The surface this binder came to cover consisted of two helical stretches, a short piece of strand and the neighbouring loops. It belonged to our target, a GTP-binding protein from Eubacteriales, possibly just one domain of it.

The target's sequence: MAKKGITVGLNINNKSEDFNELMIELENLCSACDIDVVGSITQNAKQVNRAFYIGTGKVEEILNLIKKENIEIVIFYNELSTSQLKNLEEKLNCEIIDRTALILDIFAQRAKN

The starting binder, a helical miniprotein of 86 residues: NEEDEEEIRLVIKQARKILKMLEELSKNNKNAKEDIKEAERKLDEFEDLMRKGASEEEIREAMSEIVELMKRLKKKRRAAKDEEQQ

Folding the sequences together gives this model.
């Protein structure tokens, strides 16, 4: 049974010209983990929010989407600090992982047995 | 197993992109740079094993080494980010 998920990414100072392509690649990784990505949320920003990585308005947008669509997991393109991860988990009441954790999960899954 | 091989190739591609990102973020951290080089070597060895048709055991051992090394890199990066927030 695939988990219903969304991807989230922050494009800081528009440093990634092909950011949409990067988000599509993230979605492909999610498919490798049986995550059914039903939405993608991006934000252009000049700086990172210390508490949540993304802006608080975007956090509220995501929370509403989680409730409306029964989202089970949120996958961040960007690297989250330990405190950001915990704050997002508490605020969104949802499983939160980032891209590196996703890749580690895929490798660990393939390394068993 | 062709679906598994394609997924593994995708994951390797993304792992290399993450290592490149970590290299950029860690330019002044000598210890992190050496861990990143080791991870890239392990990925090269893994791809070589796949190309040669190595045994399933050899492939699993190589994957486990990559996982351990990348976990170490991620732990160090998160610790560095947490300290920067102070």
């Amino acid at each position: 049974m695939a988990k219903k998920g969304i991807t989230v990414g922050l494009n800081i100072n528009n440093k990634s010209e092909d950011f949409n392509e990067l988000m599509i690649e993230l979605e492909n990784l999610c498919s490798a983990c049986d995550i059914d990505v039903v939405g993608s949320i991006t934000q252009n920003a000049k700086q990172v929010n210390r508490a949540f990585y993304i802006g608080t308005g975007k956090v509220e947008e995501i929370l509403n989407l989680i409730k409306k669509e029964n989202i089970e997991i949120v996958i961040f393109y960007n690297e989250l600090s330990t405190s950001q991860l915990k704050n997002l988990e508490e605020k969104l009441n949802c499983e939160i992982i980032d891209r590196t954790a996703l890749i580690l999960d895929i490798f660990a899954q393939r390394a068993k047995n | 197993n062709e679906e598994d091989e394609e997924e593994i190739r995708l994951v390797i591609k993304q792992a290399r992109k993450i290592l490149k990102m970590l290299e950029e973020l860690s330019k002044n951290n000598k210890n992190a740079k050496e861990d990143i080089k080791e991870a890239e070597r392990k990925l090269d060895e893994f791809e070589d094993l796949m190309r040669k048709g190595a045994s399933e055991e050899e492939i699993r051992e190589a994957m486990s080494e990559i996982v351990e090394l990348m976990k170490r890199l991620k732990k160090k990066r998160r610790a560095a980010k947490d300290e920067e927030q102070q």

All the structures and outcomes here came from computational prediction, not measurement, and real binding may differ. Each design added substitutions to the best binder so far, which I'll call the parent. The first parent could not be placed on the target with any confidence.

## Design 1

E7P, L10E and M70F, compared with the parent, were predicted to preserve affinity. Neither binder settled into a reliable position, so there were no contacts to interpret, and the parent stayed.

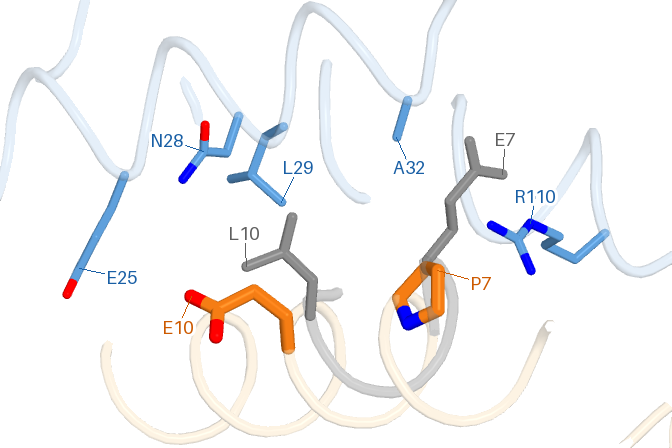
Binder substitutions L10E and E7P are shown with target E25, L29 and R110, with old side chains in gray, new ones in orange and target residues in blue. Only one of the repeated predictions is pictured each time, with dashes for its possible hydrogen bonds; only those that persist from model to model count as bonds in the text.

## Design 2

Carrying V11Y, Q14I and V67G, the binder was predicted to bind worse than the parent. Its placement remained uncertain. Glycine tends to destabilize helices, so V67G may have hurt, but it was never tried alone. All three were dropped.

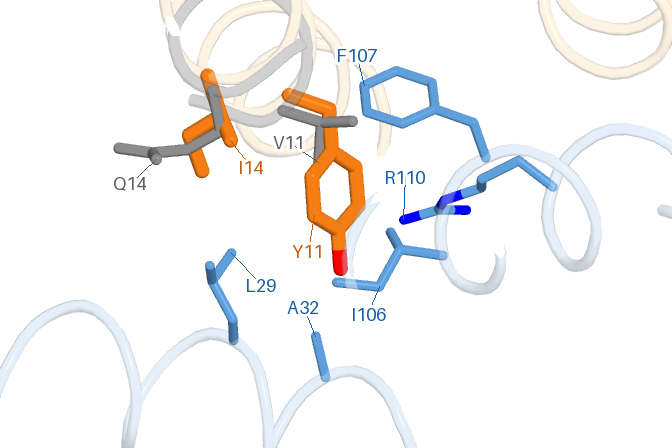
V11Y and Q14I are shown with target L29, I106 and F107, the old binder laid onto the new pose.

## Design 3

For predicted binding, Q85Y was inconsequential. The tyrosine, near the binder's C-terminus, lay against target V48, S81 and Q84, and its backbone hydrogen-bonded to target R50. Those contacts brought no clear advantage, and it was not kept.

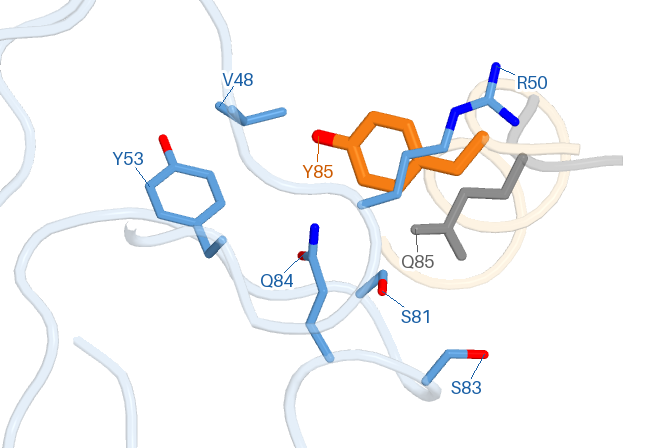
Q85Y is shown with target V48, R50, S81 and Q84.

## Design 4

K74H was predicted to enhance affinity over the parent. Now we had a defined interface. The histidine, in the binder's third helix, hydrogen-bonded to target D98 and rested on target T100 and A101. A compact ring with polar nitrogens plausibly suited this partly acidic, partly nonpolar spot better than a long, flexible lysine. This became the parent.

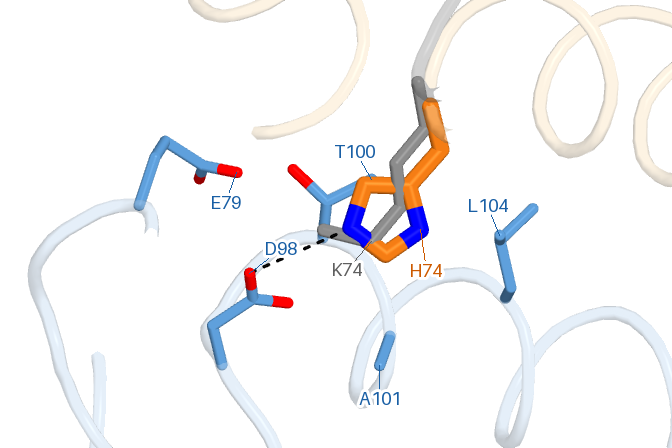
K74H is shown with target E79, D98, T100 and A101.

## Design 5

With V11I and Q14E in its first helix, the binder was predicted to bind better. Position 11 still touched target I106 and F107. At position 14, hydrogen bonds to target E25 and R99 gave way to a salt bridge with R99, although the new charge sat close to the like-charged E25. Binder M63 also reached target F107, and binder R78 engaged target T82. The two substitutions could not be separated, and both went forward.

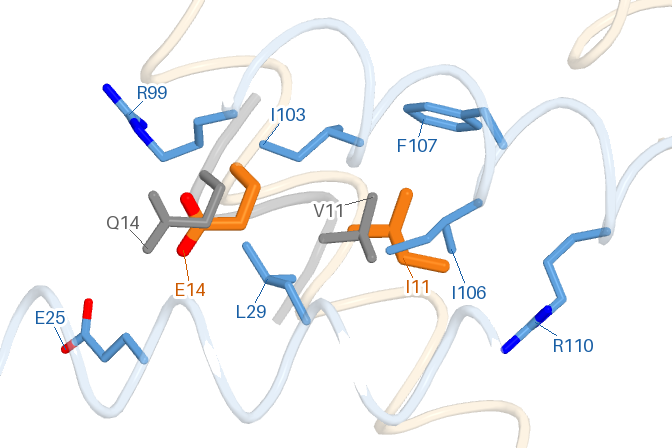
Q14E and V11I are shown with target E25, R99, I106 and F107.

## Design 6

K81M, in the third helix, was beneficial for predicted binding. The lysine had lain against target L80 and S81; methionine kept those contacts and added target E79. A flexible, uncharged chain probably fitted more easily against this loop. We carried it forward.

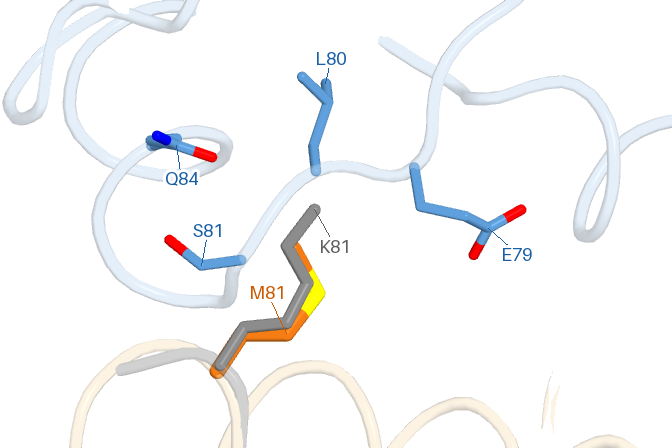
K81M is shown with target E79, L80 and S81.

## Design 7

R60K and M63L together were expected to leave affinity about where the parent had it. Lysine touched target A111 and N113 as arginine had. Leucine kept target R110 and A111 but lost F107, as did binder I66, at no evident net cost. The parent stayed.

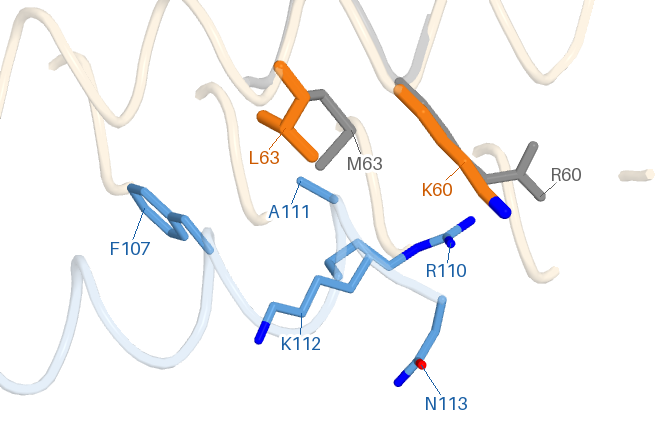
M63L and R60K are shown with target F107, R110, A111 and N113.

## Design 8

Carrying D82T, the binder was predicted to bind far worse. The aspartate had hydrogen-bonded to target S81 and S83, including the backbone of S83. Threonine bonded only to the backbone of target T82, and binder R78 lost its own backbone bond to that residue. A carboxylate suits the hydroxyls and exposed amides at the start of a helix, and threonine apparently could not stand in. It was discarded.

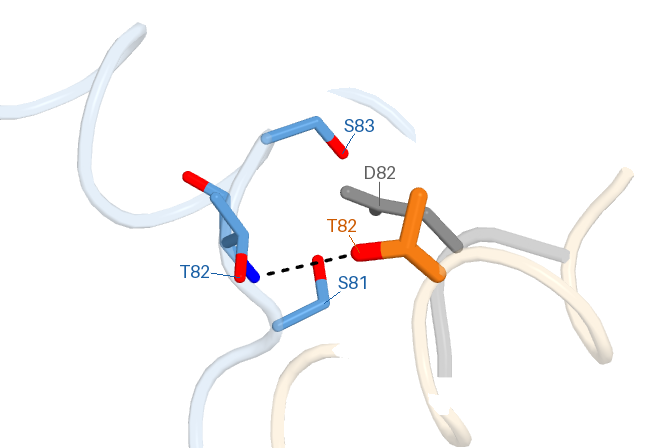
D82T is shown with target S81, T82 and S83.

## Design 9

M81H and Q85T together were very harmful to predicted binding. Histidine touched target S81 but no longer E79 or L80, and threonine merely grazed target R50, where glutamine had made a backbone hydrogen bond. I suspect the lost methionine packing, but neither substitution was isolated, and neither was kept.

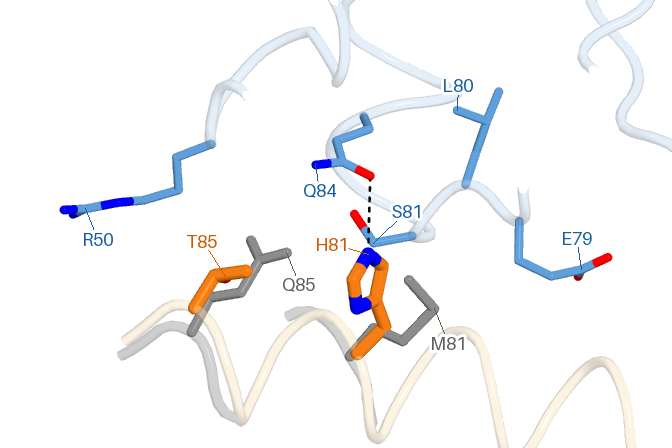
M81H and Q85T are shown with target R50, E79, L80 and S81.

## Design 10

L10H, compared with the parent, was predicted to preserve affinity. The leucine, in the first helix, had no consistent partner on the target, and histidine only brushed target L29. The parent remained.

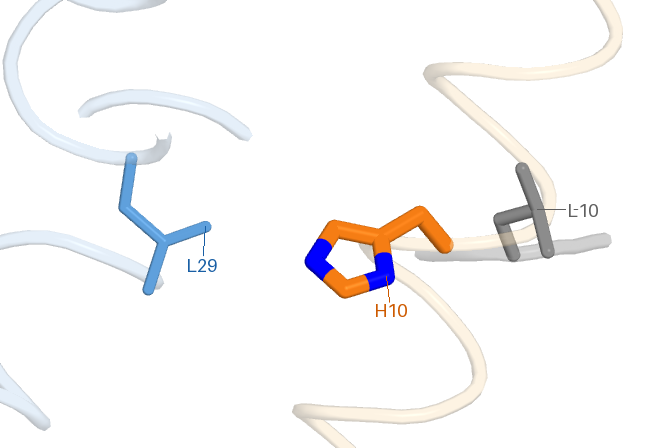
L10H is shown with target L29.

## Design 11

With N1S and E3L, the binder was predicted to bind better than the parent. These N-terminal residues, previously free, now lightly touched target N113 and R110, respectively. The larger change came at binder R60, which gained hydrogen bonds to the backbone of target R110, A111 and N113. Any benefit may therefore have been indirect. Both were retained.

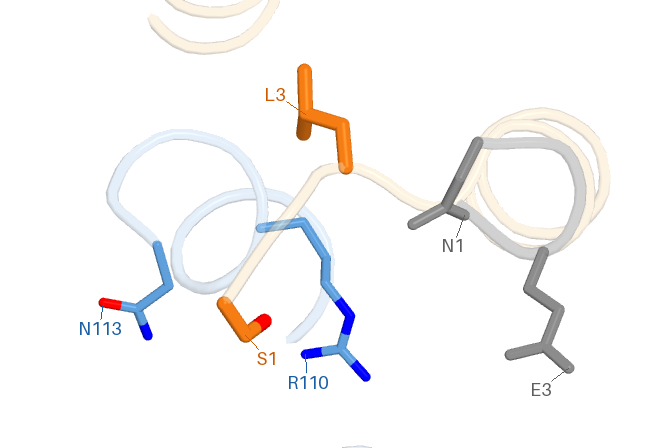
N1S and E3L are shown with target R110 and N113, the old binder laid onto the new pose.

## Design 12

For predicted binding, the combination of E7Q, M70L and A79V was harmful. Position 7 lost its packing and salt bridge with target R110, and position 79 lost its backbone hydrogen bond to target T82. Position 70 stayed on target L104. A new salt bridge from binder R77 to target E79 evidently did not compensate, and the set was dropped.

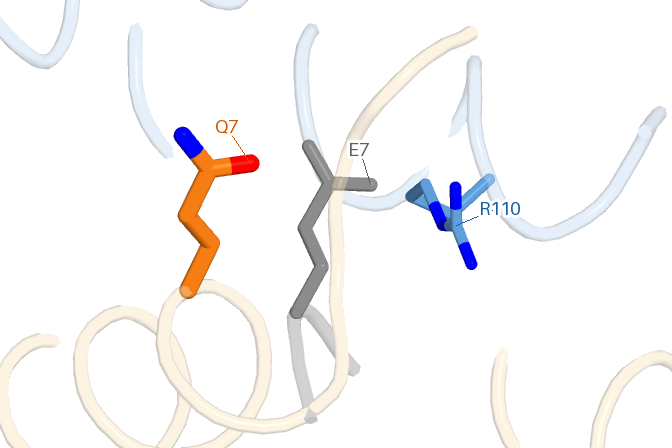
E7Q is shown with target R110.

## Design 13

E7K and R60Q were predicted to reduce affinity sharply. Lysine, now carrying the same charge as target R110, lost contact with it. Glutamine at position 60 kept the hydrogen bond to the backbone of target N113, but not those to R110 and A111. Either loss could have mattered, and the parent stayed.

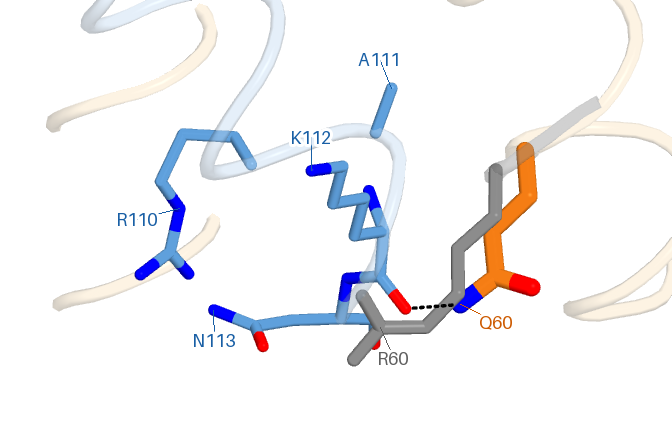
R60Q is shown with target R110, A111 and N113.

## Design 14

Carrying E7Q alone, the binder was predicted to bind worse. Glutamine still hydrogen-bonded to target R110, but the salt bridge and packing were gone. Since the two side chains are nearly the same size, this pointed to the negative charge as what mattered. E7 was kept.

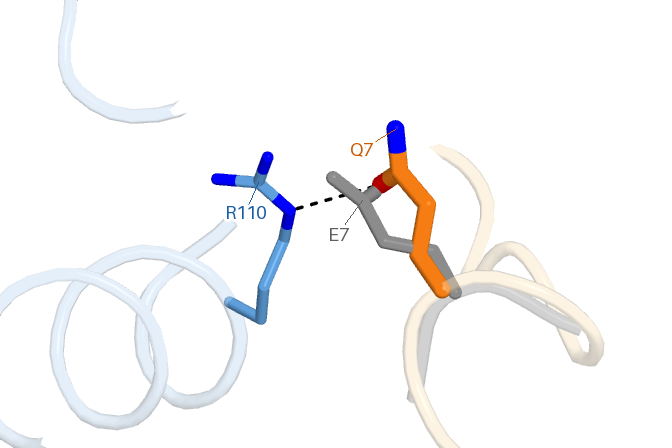
E7Q is shown with target R110.

## Design 15

R78Y with A79V was very harmful to predicted binding. The arginine had stretched across target S81, T82 and L85 and formed a salt bridge with target D98. Tyrosine offered D98 only a hydrogen bond and lost L85. Both positions also lost their backbone bonds to target T82. The blame could not be divided, and both substitutions were dropped.

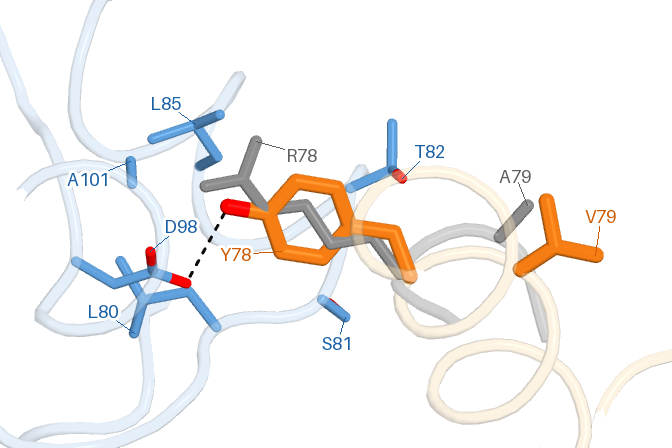
R78Y and A79V are shown with target S81, T82, L85 and D98.

## Design 16

Q85L was predicted to preserve the parent's affinity. The hydrogen bond to target R50 came from the binder's backbone, and leucine made it just as glutamine had. The parent was unchanged.

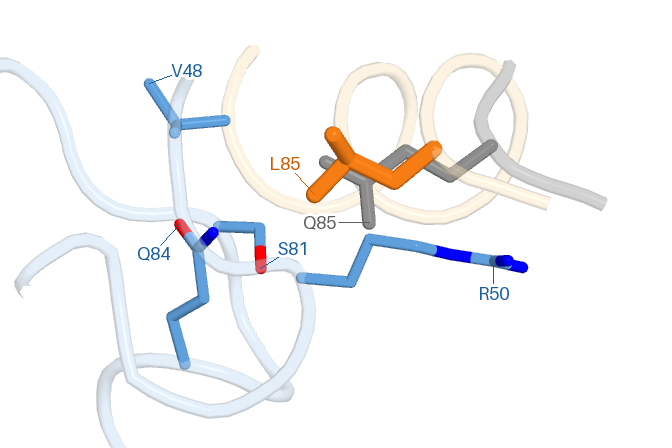
Q85L is shown with target R50, S81 and Q84.

## Design 17

With L10H, M63L and R77Y, the binder was predicted to bind better. Positions 10 and 77 had no lasting target contact before or after, and position 63 gave up target F107. Binder S1, E2 and L3 engaged target R110, while binder H74 lost its bond to target D98. The substituted residues' own contacts did not explain the gain. All three went forward.

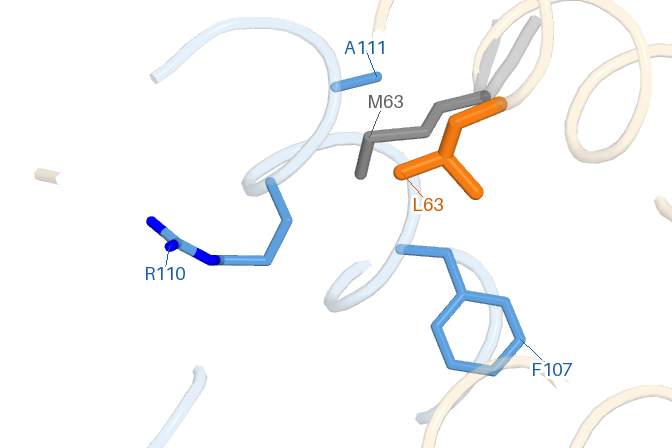
M63L is shown with target F107, R110 and A111.

## Design 18

For predicted binding, E58A was inconsequential. Neither side chain at this third-helix position held on to the target. Binder H74 regained its bond to target D98 without clear benefit, suggesting that this bond alone was not decisive. We kept the parent.

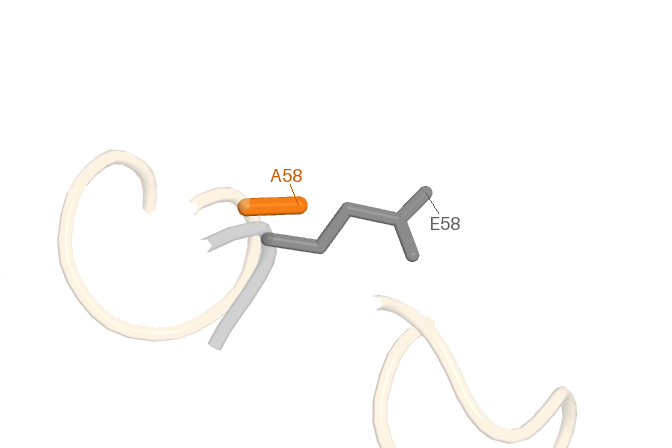
E58A is shown, with no target residue near enough to be drawn.

## Design 19

L3F, A15H and Y77A were predicted to enhance affinity. Phenylalanine lay on target R110, as leucine had, and histidine packed against target F107, which alanine had hardly reached. Position 77 remained out of contact. Binder V67 picked up target L104 and binder H74 again bonded to target D98, while binder I18 left target T100. Rings can pack well against arginine and phenylalanine, but no substitution could be credited alone. All three were kept.

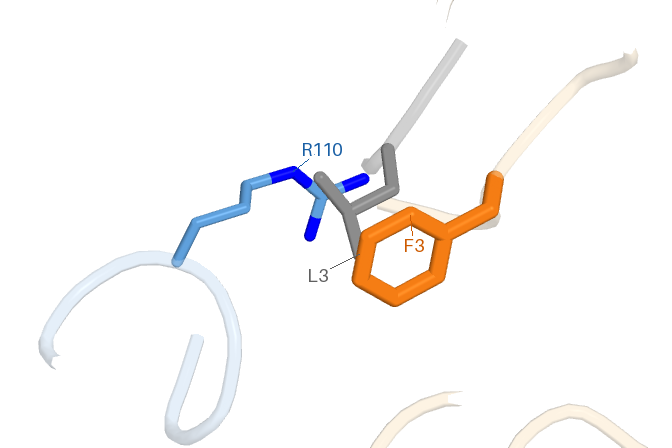
L3F is shown with target R110.

That made design 19 the best overall, with a confidently modelled interface and far better predicted binding than the start.

Its sequence: SEFDEEEIRHIIKEHRKILKMLEELSKNNKNAKEDIKEAERKLDEFEDLMRKGASEEEIREALSEIVELMKRLHKKARAAMDEEQQ

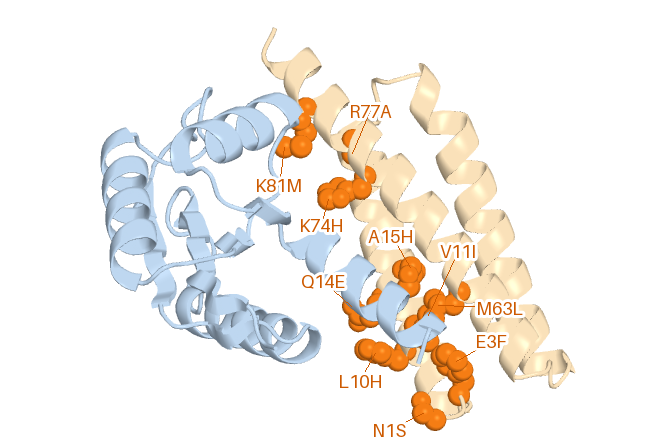
The whole final complex is shown with the target in pale blue, the binder in pale orange and side chains that differ from the start as orange spheres.

So what did this target want? Around its D98 and its stretch from E79 to L85, the predictions favored the binder's third helix presenting a histidine ring at 74, a flexible nonpolar methionine at 81 and a carboxylate at 82, each supported by a single substitution. Arginine at 78, paired with target D98, and a small alanine at 79 also looked worth keeping, though that evidence came from combinations.

At the other end, the predictions favored a negative charge at binder position 7, facing target R110, and, less certainly, arginine at 60 bonding to the target's terminal backbone. In between, target I103, L104 and F107 formed a hydrophobic patch, covered in the final model by binder residues including I11, H15, I18, V67 and M70.

What the predictions argued against was removing or reversing the charge at binder position 7, putting threonine at 82, and the pairs M81H with Q85T and R78Y with A79V. The single substitutions tried at binder positions 10, 58 and 85 made little predicted difference.